# Mutations in a minibinder against a DUF2190 family protein

The target is a DUF2190 family protein, or possibly one domain of it.

Target sequence: MATFTTTIIHESVFGNKRIVTADVVAAGSAVATGDAYAPSVLGLRGFDIVLCGNPVTLSSTGTATTAGDTGYGITYDYVNEKFVYTRDAGSAGPSTTTTANVADTKFRIMAVGY

Starting binder sequence: DHYEKLEPDLYRRGNRYIVRVRLADGRWVRLAFASLDDARTARAILRAAAKAGMLPARREYKGDYALLIFRKGKEVIAIPASPEDDQ

Folding the sequences together gives this model.
Amino acid sequence: MATFTTTIIHESVFGNKRIVTADVVAAGSAVATGDAYAPSVLGLRGFDIVLCGNPVTLSSTGTATTAGDTGYGITYDYVNEKFVYTRDAGSAGPSTTTTANVADTKFRIMAVGY
Amino acid sequence: DHYEKLEPDLYRRGNRYIVRVRLADGRWVRLAFASLDDARTARAILRAAAKAGMLPARREYKGDYALLIFRKGKEVIAIPASPEDDQ
Repeated sequence: MATFTTTIIHESVFGNKRIVTADVVAAGSAVATGDAYAPSVLGLRGFDIVLCGNPVTLSSTGTATTAGDTGYGITYDYVNEKFVYTRDAGSAGPSTTTTANVADTKFRIMAVGY
Repeated sequence: DHYEKLEPDLYRRGNRYIVRVRLADGRWVRLAFASLDDARTARAILRAAAKAGMLPARREYKGDYALLIFRKGKEVIAIPASPEDDQ
């Protein structure tokens, strides 16, 4: 089970919606069906959209490293309110969901909700 | 209810693993997990939250888990745990 630590970068109000940008760092091993991330983590009642940048691995000093990038992807499951990690399968085929240890992977999100 | 201590801040109770960590305001947080690896992950996160002075902000019940949210300023941690453990 992955646990997420969020650092909120920016919050703004746009009509009856809110826009939140944040950095998310994972700990633990991913669940193939996803790991919980509710809108309330960002102070929202619901998500309209969550845009995710590709995860990178942090160094021991908290900076992203190219050497630590292992080809992870991240998507958001709006039905179950979960982040789903995927892993590049290389030449074997399309990316698949993963149960790998995703600790210290970081990705940036922009969430629009209410 | 008997707890077997397995590691610092980590216990076994029946088929569950219990993490118990004291936060900066003196409150104890107790979470239950089905797996030891999940409990160890949560313990590390809670110890870091306690050291940073983060406090409980919200608890949500999602049927098969409770999502516990800890906050300080712009930092937020969310930990899914057993819904049967109410701290």

All structures and binding effects here are computed predictions rather than measurements.

## Thr41Ile and Tyr65Phe

The binder's helical Thr41 rests against target Ala27, and its loop residue Tyr65 against target Ala36. In summary, this mutant is a large predicted setback. Phe65 keeps its contact, but Ile41 only grazes target Ala27 and Gly28, and binder Ile45 loses Ala27. Both mutations remove a hydroxyl, and either could be responsible.

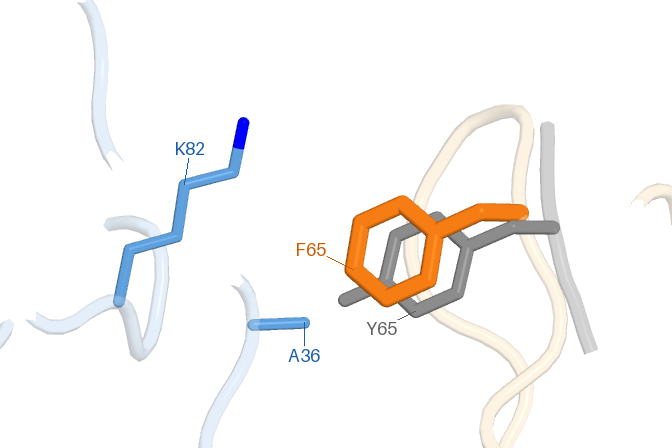
Tyr65Phe beside target Ala36 and Lys82, with the old side chain gray, the new one orange and target residues blue. Here and below, any dashes link polar atoms that lie close in one sampled model; some don't hold up in repeat predictions, and the text doesn't count them.

## Glu60Gln and Glu75Leu

On separate binder strands, Glu60 hydrogen-bonds to target Ser40, while Glu75 hydrogen-bonds to and lies against target Thr7. I'd call this pair a heavy loser for predicted binding. No reliable complex emerges. Each mutation removes a negative charge, possibly weakening or abolishing a hydrogen bond to a target hydroxyl.

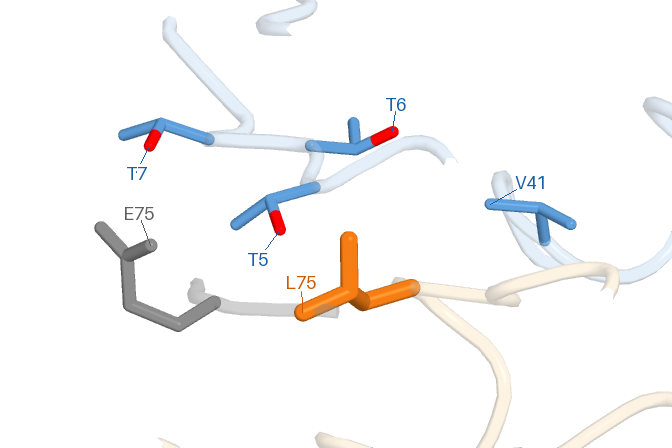
Glu75Leu overlaid on the earlier pose, with target Thr5, Thr6, Thr7 and Val41.

## Glu75Met

Binder Glu75, the partner of target Thr7, now changes alone. The change is neutral for predicted binding and is not kept. Met75 merely brushes target Thr5 to Thr7, and binder Pro80 gains contact with target Ala36. The hydrogen bond seems dispensable, which casts suspicion on Glu60Gln in the previous mutant, although leucine may behave differently from methionine.

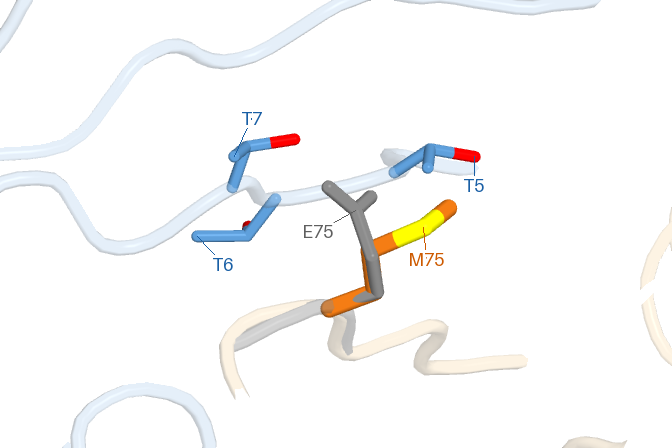
Glu75Met with target Thr5, Thr6 and Thr7.

## Ile69Tyr

Binder Ile69 sits on a strand, against Ser40 and Val41 of a target helix. The predicted result is a severe setback. The mutant finds no dependable pose, probably because a bulky ring cannot fit the space that suits isoleucine.

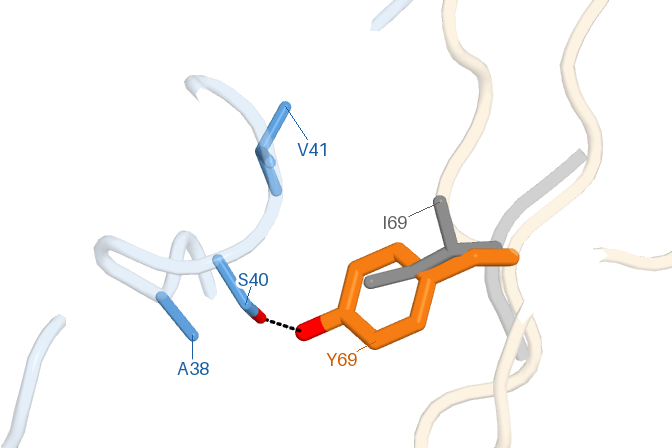
Ile69Tyr with target Ala38, Ser40 and Val41.

## Arg58Lys, Leu67Ile and Lys74Tyr

Binder Arg58 grazes target Ser40, Leu67 contacts target Ala38, and Lys74 lies against target Ile8, pairing with its backbone. I'd call this mutant a loser for predicted binding. Lys58 and Tyr74 preserve the old contacts, whereas Ile67 trades target Ala38 for Ala36. Branching nearer the backbone may fit less well at 67, but that effect is not isolated.

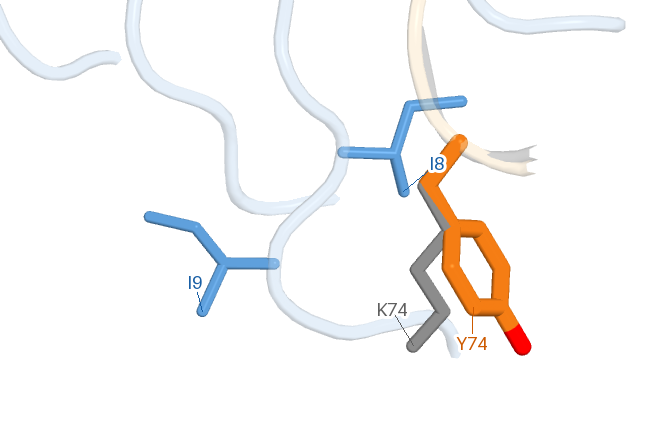
Lys74Tyr with target Ile8 and Ile9.

## Lys62Arg

From a binder loop, Lys62 forms a salt bridge with target Glu81. The change helps predicted binding, and this mutant becomes the running best. Arg62 keeps the bridge, and its longer reach and broad guanidinium group may meet the carboxylate more favorably.

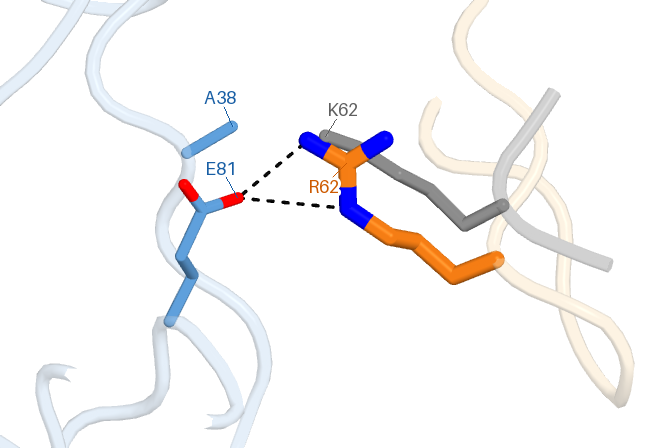
Lys62Arg with target Ala38 and Glu81.

## Thr41Leu and Ile45Met

Binder Thr41 and Ile45, a helical turn apart, both touch target Ala27, and Ile45 also touches target Thr3. Overall, the pair is predicted to be neutral and is not kept. Leu41 extends to target Met1 and Thr3, but Met45 loses Ala27 and binder Ile79 loses Thr3. Gains and losses may cancel.

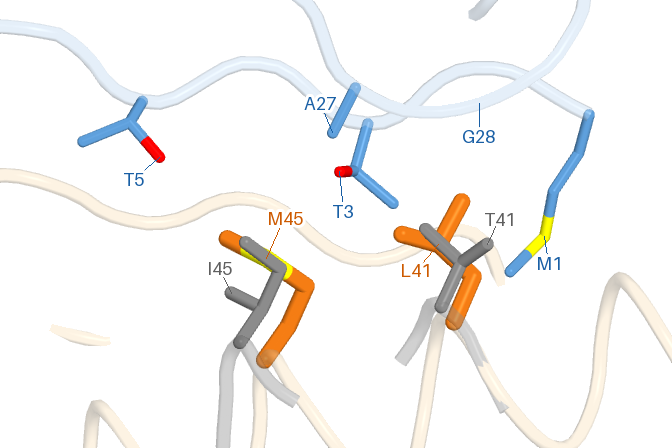
Thr41Leu and Ile45Met with target Met1, Thr3, Thr5, Ala27 and Gly28.

## Lys74Arg and Ile79Met

Binder Lys74 pairs with target Ile8, and the strand residue Ile79 lies against target Thr3. I'd call this mutant a substantial loser for predicted binding. Both interactions survive, and Arg74 adds a hydrogen bond to the backbone of target Ile9. However, binder Asp38 no longer rests on target Met1, nor Ile45 on target Ala27, suggesting that the helix sits less well.

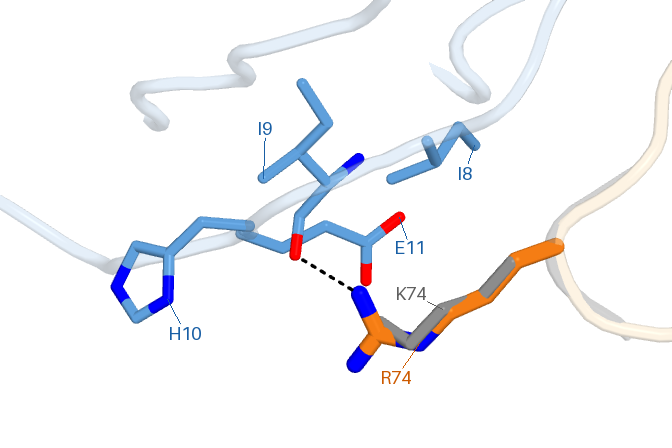
Lys74Arg with target Ile8, Ile9, His10 and Glu11.

## Ile45Phe and Ala78Ile

Binder Ile45 contacts target Thr3 and Ala27, while Ala78 pairs its backbone with target Phe4. The change badly hurts predicted binding. No credible complex forms. Both side chains grow, and either could crowd the pairing between binder and target strands.

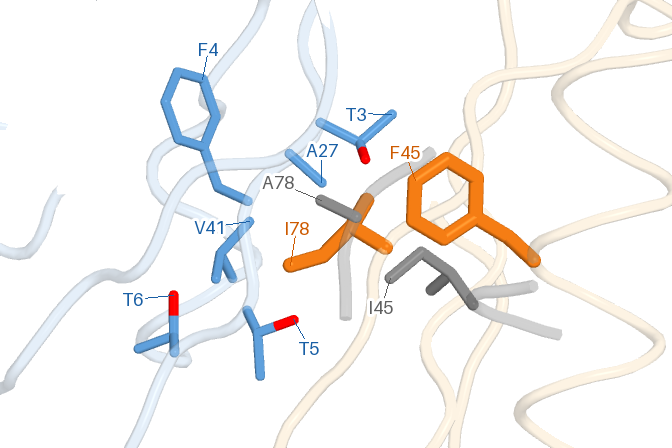
Ala78Ile and Ile45Phe with target Thr3, Phe4, Thr5, Thr6, Ala27 and Val41.

## Glu60Asp, Arg62His and Arg71His

Binder Glu60 hydrogen-bonds to target Ser40, Arg62 bridges to target Glu81, and Arg71 hydrogen-bonds to the backbone of target Ser40 and Val41. Together, these mutations are a major predicted setback. The binder's placement becomes uncertain. Every replacement is shorter and histidine is mostly uncharged, so several polar links may fail together.

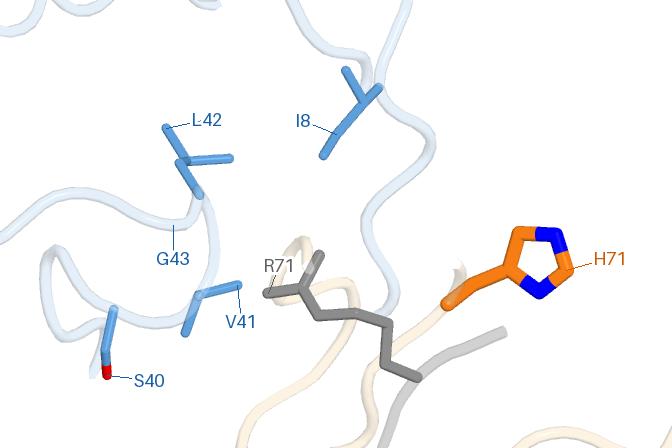
Arg71His superposed on the earlier pose, with target Ile8, Ser40, Val41, Leu42 and Gly43.

## Thr41Leu

Binder Thr41, which touches target Ala27, is now mutated alone. I'd call Thr41Leu a loser for predicted binding here. Leu41 gains no new partner, while binder Ile45 loses target Ala27 and Ile79 loses target Thr3. Given the neutral result alongside Met45, leucine may need a more flexible neighbor.

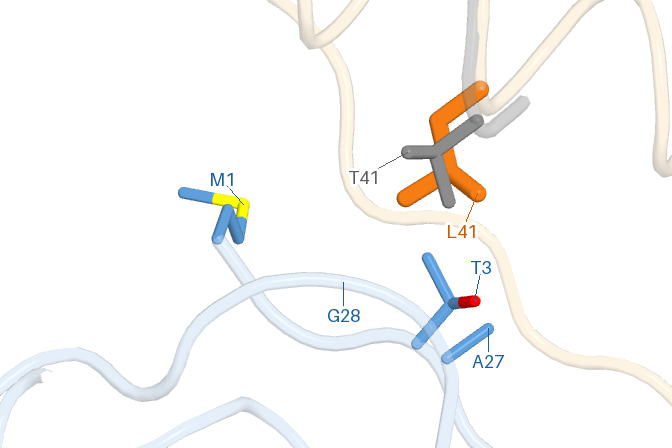
Thr41Leu with target Met1, Thr3, Ala27 and Gly28.

## Ile45Met and Met54Leu

Binder Ile45 rests on target Thr3 and Ala27, whereas Met54, in a loop, has no persistent target contact. The change helps predicted binding and gives a new running best. Met45 keeps both partners, and Leu54 still makes no lasting contact. Binder Glu60 settles against target Ser40 and Leu67 reaches target Tyr37, though Ile79 loses Thr3. Methionine's flexibility may help, but Leu54 could also contribute through the fold.

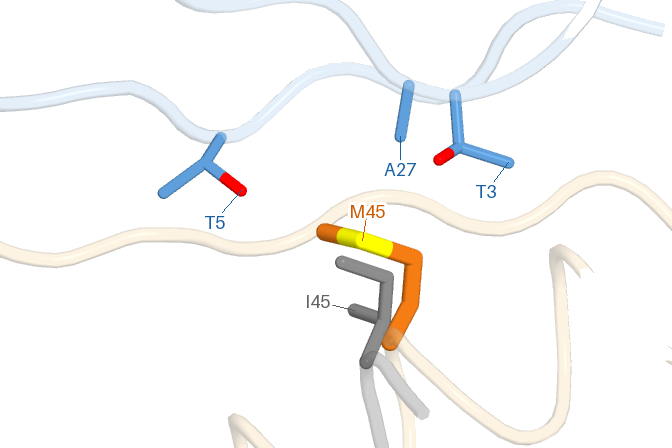
Ile45Met with target Thr3, Thr5 and Ala27.

## Leu67Ile, Lys74Pro and Ala78Gln

Binder Leu67 now spans target Ala36 to Ala38, while Lys74 and Ala78 pair with the backbone of target Ile8 and Phe4, respectively. In sum, this is a large predicted setback. Both pairings persist, and Gln78 hydrogen-bonds to the backbone of target Ala36 and Ala38 and touches Tyr37 and Val41. Ile67, however, retains only Ala36. The added contacts may come with crowding, or proline may strain the loop.

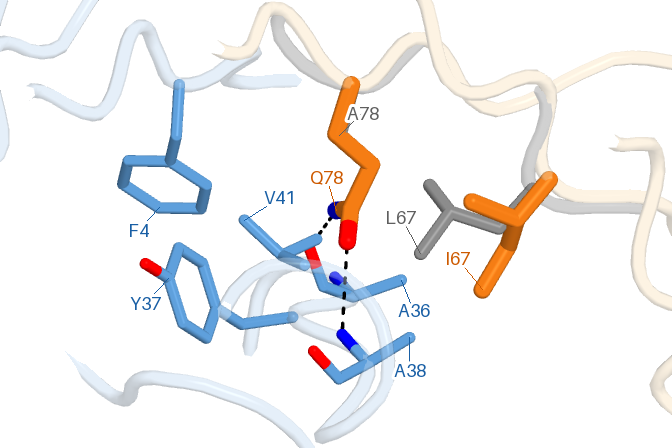
Ala78Gln and Leu67Ile with target Phe4, Ala36, Tyr37, Ala38 and Val41.

## Asp38Glu, Arg62Leu and Ile77Phe

Binder Asp38 touches target Met1 and hydrogen-bonds to its backbone, Arg62 bridges to target Glu81, and Ile77 lies on target Thr5. I'd call this mutant a heavy loser for predicted binding. Its docking is unresolved. Leucine cannot form the salt bridge, and the larger residues at 38 and 77 may also fit poorly.

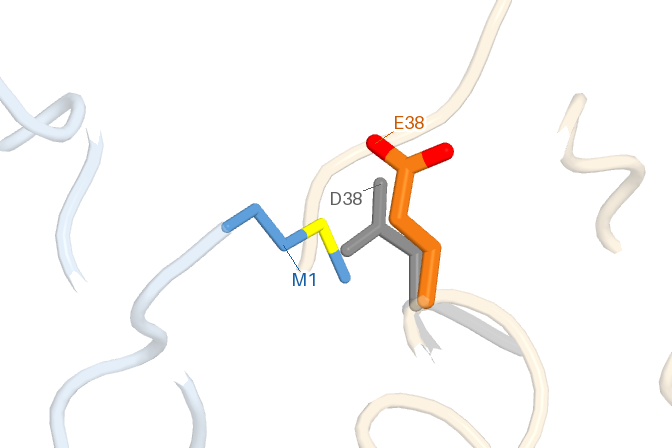
Asp38Glu placed on the earlier pose, with target Met1.

## Thr41Leu, Leu68Asn and Glu75Thr

Binder Thr41 touches target Ala27 and Gly28, the strand residue Leu68 has no stable target contact, and Glu75 hydrogen-bonds to target Thr7. The change helps predicted binding, and all three mutations enter the running best. Leu41 adds target Met1 and Thr3, again with Met45 beside it. Thr75 only skims target Thr5 and Thr6, Asn68 gains no partner, and binder Leu67 loses target Ala36 and Tyr37. Broader hydrophobic packing at 41 and threonine's preference for strands may both help, but neither is isolated.

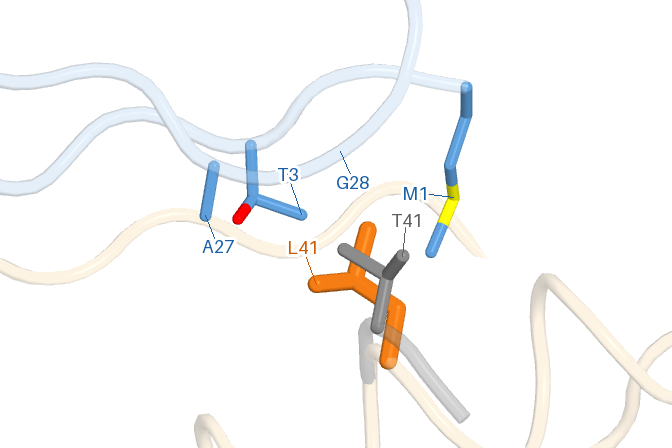
Thr41Leu with target Met1, Thr3, Ala27 and Gly28.

## Phe33Thr, Glu60Tyr and Ala78Val

Binder Phe33 lies against target Met1, Glu60 hydrogen-bonds to target Ser40, and Ala78 pairs with target Phe4. The predicted outcome is a severe setback. No convincing pose remains. Losing the ring at 33, losing the carboxylate at 60 and adding bulk at 78 are all plausible causes.

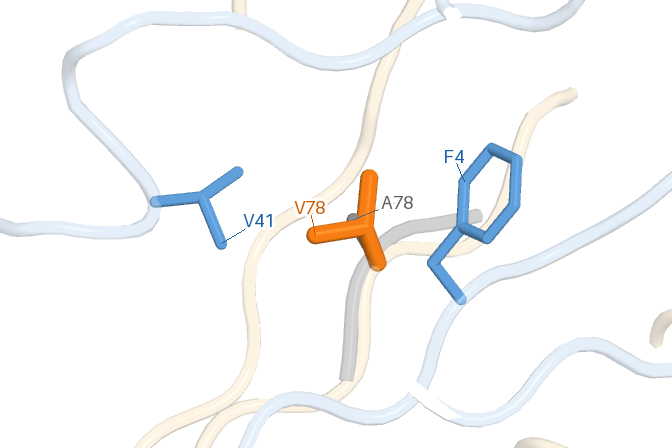
Ala78Val overlaid on the earlier pose, with target Phe4 and Val41.

## Tyr65Trp and Thr75Arg

Binder Tyr65 contacts target Ala36 and Lys82, while Thr75 grazes target Thr5 and Thr6. I'd call this pair a major loser for predicted binding. The complex cannot be modelled reliably. Since position 75 tolerates the long methionine, tryptophan's bulk is a reasonable suspect, though arginine's charge cannot be excluded.

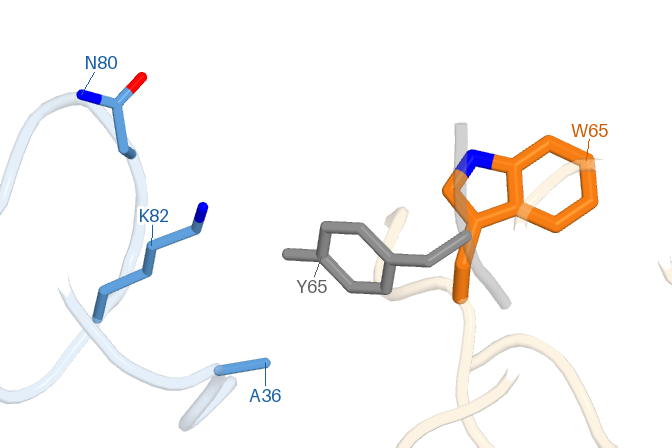
Tyr65Trp superposed on the earlier pose, with target Ala36, Asn80 and Lys82.

## What the target wants from a binder

The best design carries Thr41Leu, Ile45Met, Met54Leu, Lys62Arg, Leu68Asn and Glu75Thr. Its interface is confidently modelled, and its predicted binding is far better than that of the starting design.

Final binder sequence: DHYEKLEPDLYRRGNRYIVRVRLADGRWVRLAFASLDDARLARAMLRAAAKAGLLPARREYRGDYALNIFRKGKTVIAIPASPEDDQ

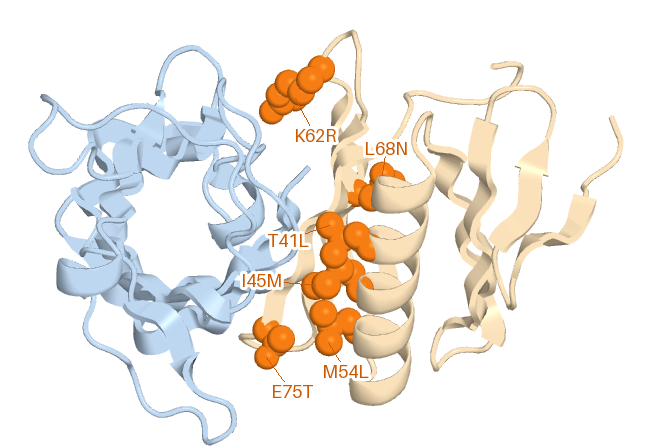
The final complex, with the target pale blue, the binder pale orange and side chains that differ from the start as orange spheres.

The predictions favor a binder that pairs backbone to backbone with the target's first strand, joining binder Lys74, Val76 and Ala78 to target Ile8, Thr6 and Phe4. Position 78 probably needs to stay small, although larger residues appear only alongside other mutations. Position 75 can do without its hydrogen bond to target Thr7.

Around target Met1, Thr3 and Ala27, they favor hydrophobic packing from binder Phe33, Pro80, Leu41 and Met45, with Asp38 bonding to the Met1 backbone. Leu41 is favored only in combination. From target Ala36 to Val41, the preferred cover is binder Tyr65, Leu67 and Ile69. The polar links call for long, charged binder side chains: Glu60 for target Ser40, Arg71 for the backbone of target Ser40 and Val41, and Arg62 for target Glu81, the only improvement traced to a single mutation.

The predictions most clearly disfavor tyrosine at binder position 69. With less certainty, they argue against aromatic bulk at 45 and 77, replacing Tyr65 or Leu67, and shortening or neutralizing the charged residues at 60, 62 and 71. An extra hydrogen bond does not ensure better predicted binding when existing packing is lost.